Interviewer: The target is the 16S rRNA (guanine966-N2)-methyltransferase from Alicyclobacillus.

Its sequence is: MRVIAGLWRGHPLQSPPGDFARPTTDRVKESMFHLLGPSSPRDTVLDLFAGSGALGIEALSRGAPEAIFADVHPVSLSIVRTNLARLRAEQSVQVWKSDWQKTLCRVLQEERKLSWIFVDPPYAKGLWLPILEWVASHPLHFAKMILESPKQVQLPEQIGRIEMKKNRVYGDIAVTVYEPVAIEEMG

The starting minibinder is: SNISEEDMQYMLEIMRFISADLAAEYGGNQSEEALRLWIEFLKDVYPGRYSEADYELIRRRYREYVAQ

Designer: The structures and binding effects here, however plausible, are computed predictions, not measurements.

Interviewer: In the first round, does the binder lose or gain affinity with Asp7→Glu?

Designer: It gains predicted affinity, so Glu7 carries forward. In the binder's first helix, Asp7 rests against target Phe20, whereas Glu7 only grazes target Pro17. The longer side chain may place its charge more comfortably, but so light a contact doesn't explain the gain.

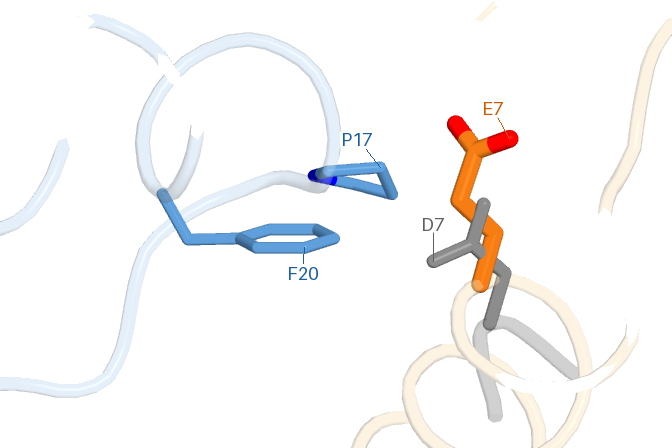
Asp7→Glu, with the old side chain in gray, the new one in orange, and target Pro17 and Phe20 in blue. Dashes in these pictures mark polar contacts in a single prediction; only those that persist from model to model count as bonds in the text.

Interviewer: Is Asp21→Ser an upgrade over the best design so far?

Designer: No, it's a predicted downgrade, and Asp21 stays. This first-helix aspartate hydrogen-bonds to target Ser78 and forms a salt bridge with target Arg81. Serine, shorter and uncharged, merely brushes Ser78, so the lost polar interactions probably account for the drop.

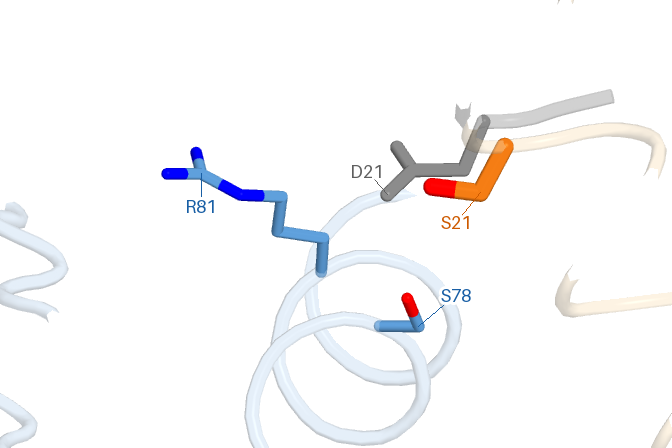
Asp21→Ser, with target Ser78 and Arg81.

Interviewer: Any binding penalty from Phe41→Leu?

Designer: Yes, a large predicted penalty, so Phe41 remains. Its ring extends from the second helix to lie against target Pro16, His73 and Val75. With leucine, the binder has no reliable placement on the target. My inference is that this patch needs a broad, flat ring.

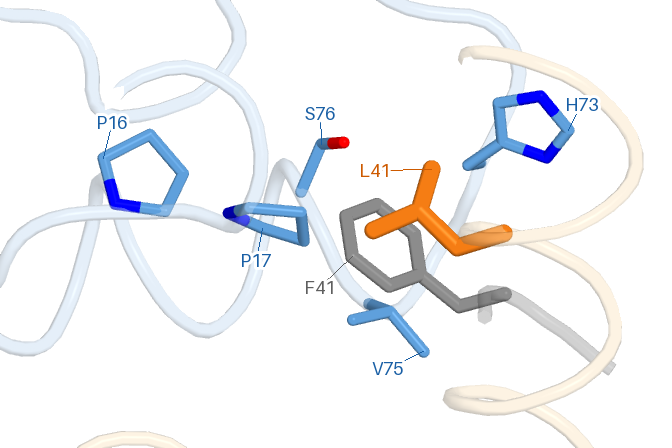
Phe41→Leu, with target Pro16, Pro17, His73, Val75 and Ser76.

Interviewer: Is binding lower or higher after Leu37→Lys?

Designer: Much lower, as modelled, and we keep Leu37. This second-helix leucine sits against target Pro74, while the lysine variant yields no trustworthy complex. A charged group may be a poor partner for the nonpolar proline ring.

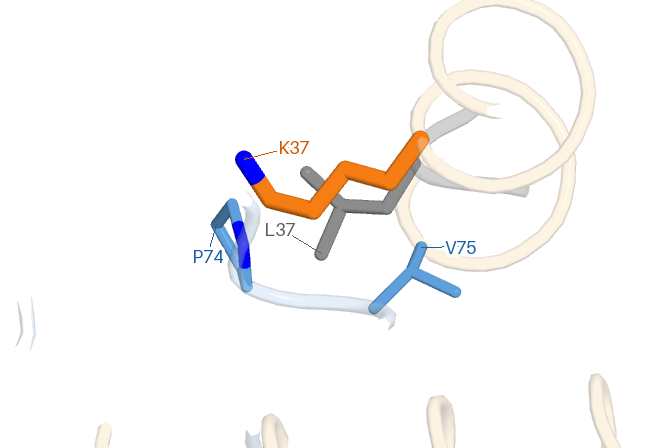
Leu37→Lys, with target Pro74 and Val75.

Interviewer: Does the Phe41→Tyr variant bind more poorly than the best design so far, as a colleague supposes, or not?

Designer: No, predicted binding is comparable, so Phe41 stays. Tyrosine still meets target His73 and Val75, though it gives up Pro16. Set beside the leucine result, this suggests that the aromatic ring matters and the hydroxyl adds no net benefit.

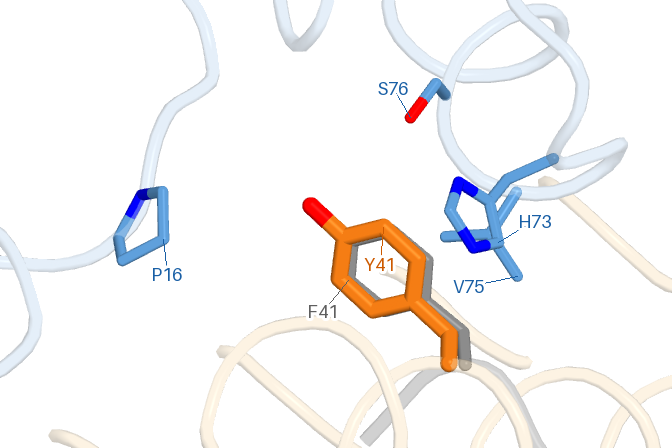
Phe41→Tyr, with target Pro16, His73, Val75 and Ser76.

Interviewer: Following Tyr46→Asn, how does the binder compare with the best design so far?

Designer: It is expected to bind comparably, and Tyr46 is retained. From a binder loop, the tyrosine leans on target Pro16 and Gly18. Asparagine instead touches target Phe20 and hydrogen-bonds to the backbone of target Asp19, apparently an even trade.

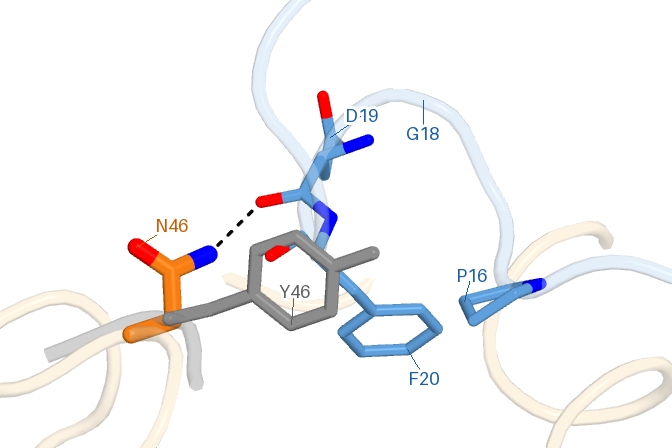
Tyr46→Asn, with target Pro16, Gly18, Asp19 and Phe20.

Interviewer: Does the Leu37→Phe variant lose or gain affinity?

Designer: It loses a great deal of predicted affinity, so Leu37 remains. Leucine fits against target Pro74, but with phenylalanine no convincing bound arrangement emerges. Since both lysine and a nonpolar ring fare badly, size and shape probably matter here as well as hydrophobicity.

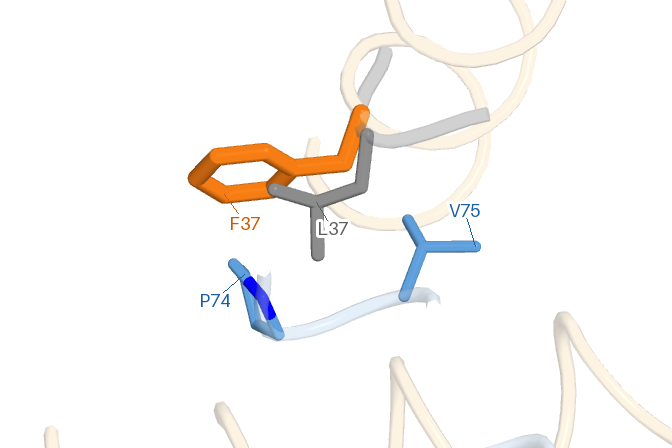
Leu37→Phe, with target Pro74 and Val75.

Interviewer: Is Phe17→Tyr an upgrade for binding?

Designer: No, it's a predicted sideways move and isn't adopted. Phe17, in the first helix, lies against target Thr82. Tyrosine finds no stable contact, and binder Met11 also loses touch with target Pro17. The contacts don't explain why those losses carry no apparent cost.

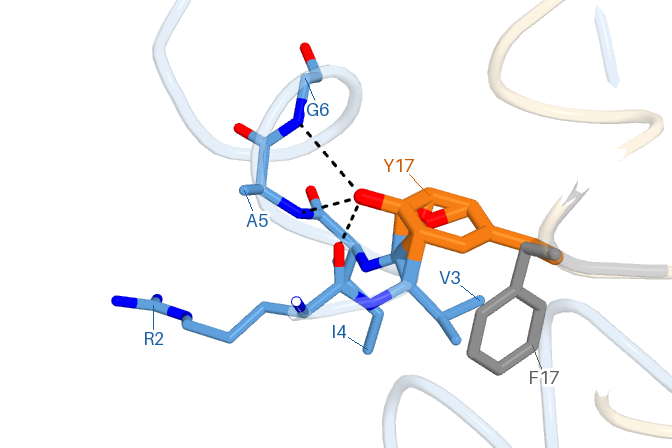
Phe17→Tyr, with the old binder laid onto the new pose and target Arg2, Val3, Ile4, Ala5 and Gly6 drawn.

Interviewer: Any binding penalty from Glu7→Lys?

Designer: None predicted, and no bonus either, so Glu7 stays. Lysine settles against target Pro17, which glutamate only skims. The sign of the charge seems to matter little at this position.

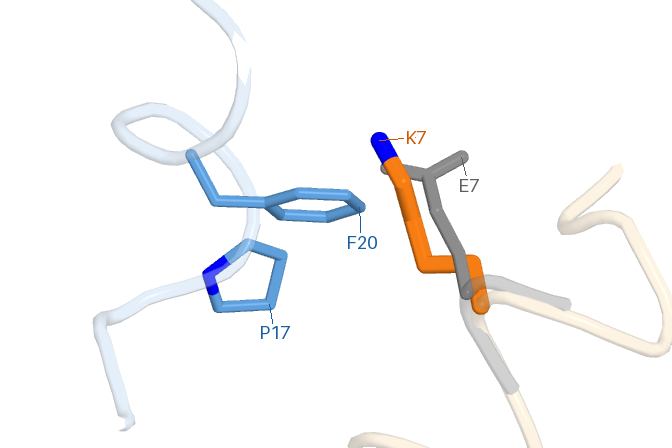
Glu7→Lys, with target Pro17 and Phe20.

Interviewer: Is binding lower or higher after Tyr10→Leu?

Designer: Higher in the prediction, and the replacement is kept. Tyr10, in the first helix, lies along target Ser15, Pro16 and Pro17 and hydrogen-bonds to the Ser15 backbone. Leucine retains only the Pro17 contact. A compact nonpolar side chain may suit that proline, though the contacts alone don't account for the improvement.

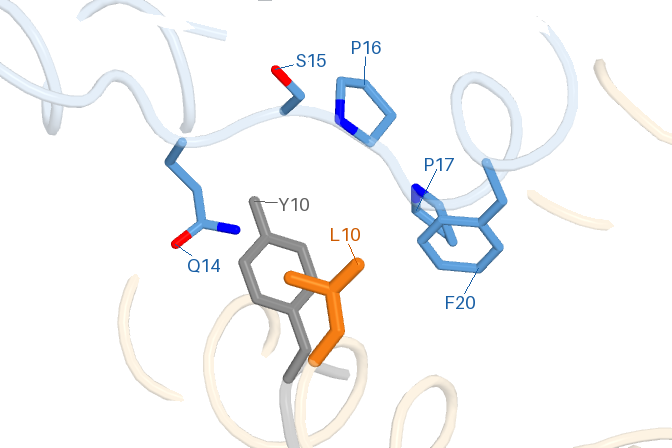
Tyr10→Leu, with target Gln14, Ser15, Pro16, Pro17 and Phe20.

Interviewer: Does the Ile18→Leu variant bind more poorly than the best design so far, as my colleague supposes, or not?

Designer: No, it is predicted to bind more strongly, so Leu18 carries forward. Isoleucine at this first-helix position touches target Val75, whereas leucine reaches target Pro74 and Ser78. Elsewhere, packing is lost between binder Ile14 and target Gln14, binder Phe17 and target Arg86, and binder Asp21 and target Ser78. Leucine branches farther from the backbone, which may suit both this surface and the helix enough to outweigh those losses.

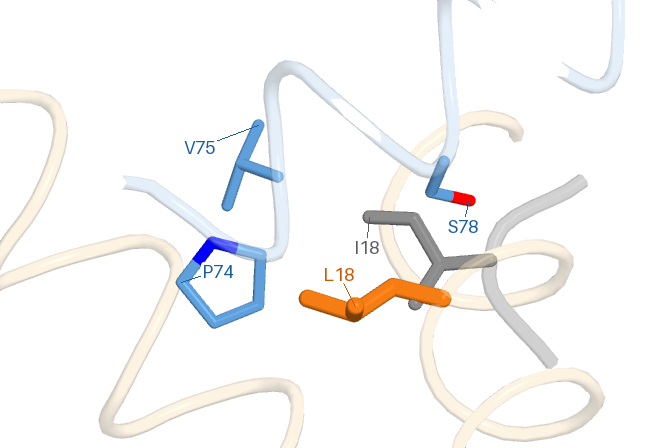
Ile18→Leu, with target Pro74, Val75 and Ser78.

Interviewer: Following Glu7→Leu, how does the binder compare with the best design so far?

Designer: Its computed binding is far worse, and Glu7 remains. Glutamate now rests on target Pro17, while the leucine variant can't be placed with any certainty. Given the earlier aspartate and lysine results, this position may prefer a long, flexible side chain with a charged tip.

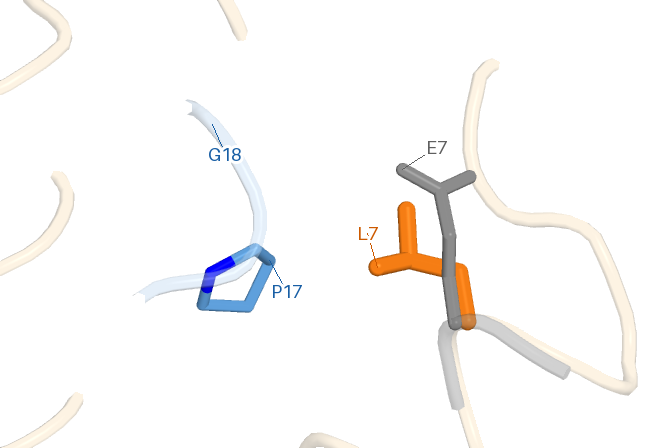
Glu7→Leu, with target Pro17 and Gly18.

Interviewer: Does the binder lose or gain affinity with Phe17→Asn?

Designer: It gains predicted affinity, making this the best design so far. The ring's packing against target Thr82 gives way to glancing contacts with target Gln14, Ser78 and Thr82. Meanwhile, binder Leu10 picks up target Gln14 and Phe20, and binder Tyr46 gains a hydrogen bond to target Asp19. The smaller polar residue may let other parts of the binder settle more favorably.

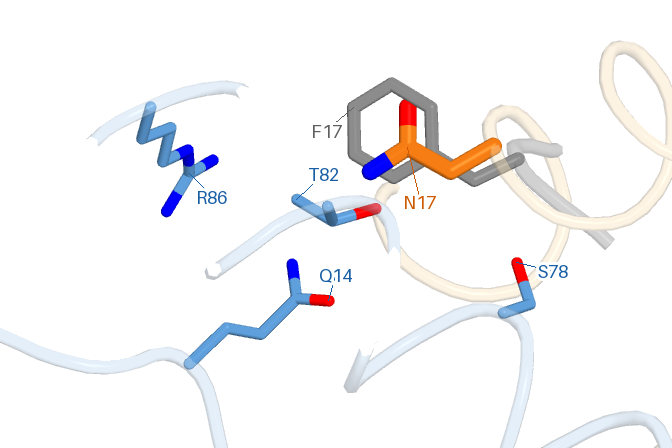
Phe17→Asn, with target Gln14, Ser78, Thr82 and Arg86.

Interviewer: Is Trp38→Phe an upgrade over that design?

Designer: Yes, it's a predicted upgrade, and Phe38 is kept. Either ring reaches from the second helix to target Pro17 and Val75. With phenylalanine, binder Asn17 gains a hydrogen bond to target Thr82, and binder Tyr46 nestles against target Asp19. Perhaps the smaller ring does the same job while allowing a closer fit.

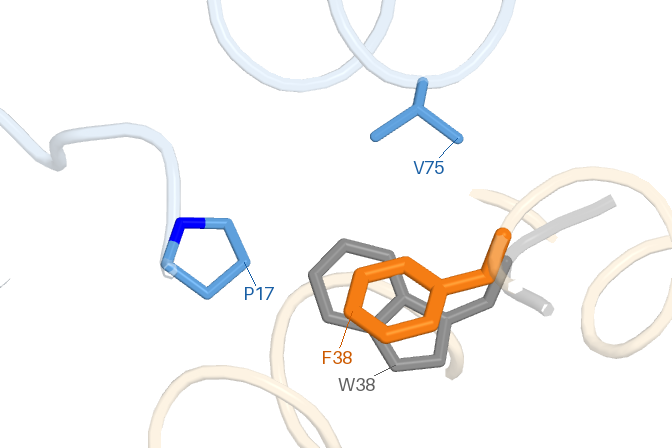
Trp38→Phe, with target Pro17 and Val75.

Interviewer: Any binding penalty from Asp21→Pro?

Designer: Yes, a predicted penalty, so Asp21 stays. Proline gives up the hydrogen bond to target Ser78 and makes no lasting contact. Binder Asn17 also loses its bond to target Thr82, and binder Leu18 loses its packing and backbone hydrogen bond with Ser78. Proline probably distorts the helix as well as removing the carboxylate.

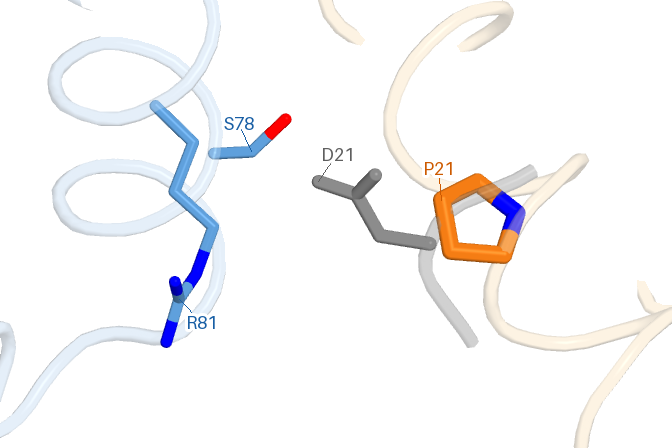
Asp21→Pro, with target Ser78 and Arg81.

Interviewer: Which design ranks best across these rounds?

Designer: The one combining Asp7→Glu, Tyr10→Leu, Phe17→Asn, Ile18→Leu and Trp38→Phe. It is predicted to bind far better than the start, with a confidently modelled interface.

Its sequence is: SNISEEEMQLMLEIMRNLSADLAAEYGGNQSEEALRLFIEFLKDVYPGRYSEADYELIRRRYREYVAQ

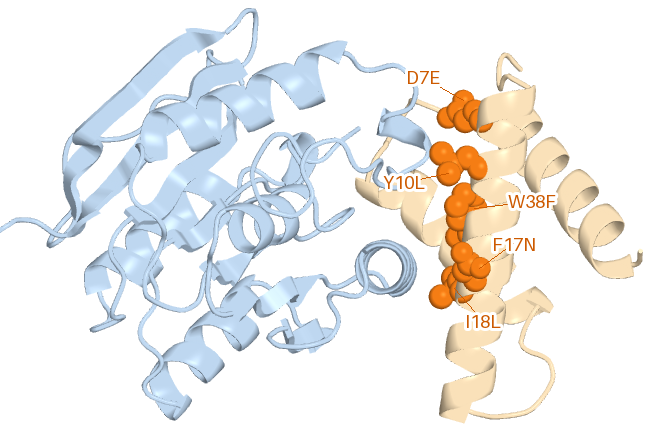
The whole final complex, with the target in pale blue, the binder in pale orange, and side chains that differ from the start as orange spheres.

Interviewer: What does this target want from a binder?

Designer: The predictions favor a closely fitted nonpolar center. Binder Leu10 and Phe38 cover target Pro17, while binder Leu18, Leu37, Phe38 and Phe41 cover the target's stretch from His73 to Val75. On the binder, leucine is the preferred residue among those tried at 10, 18 and 37, phenylalanine beats tryptophan at 38, and 41 takes phenylalanine or tyrosine.

Around that center, they favor polar binder residues: Asn17 facing target Thr82, Asp21 facing target Ser78, and a long charged side chain at 7. Position 46 accepts tyrosine or asparagine. Modelled salt bridges also join binder Glu13 to target Arg86 and binder Asp44 to target Lys125, though no replacement tests their worth.

The predictions weigh most heavily against leucine at binder positions 7 or 41 and lysine or phenylalanine at 37, and they also disfavor serine or proline at 21.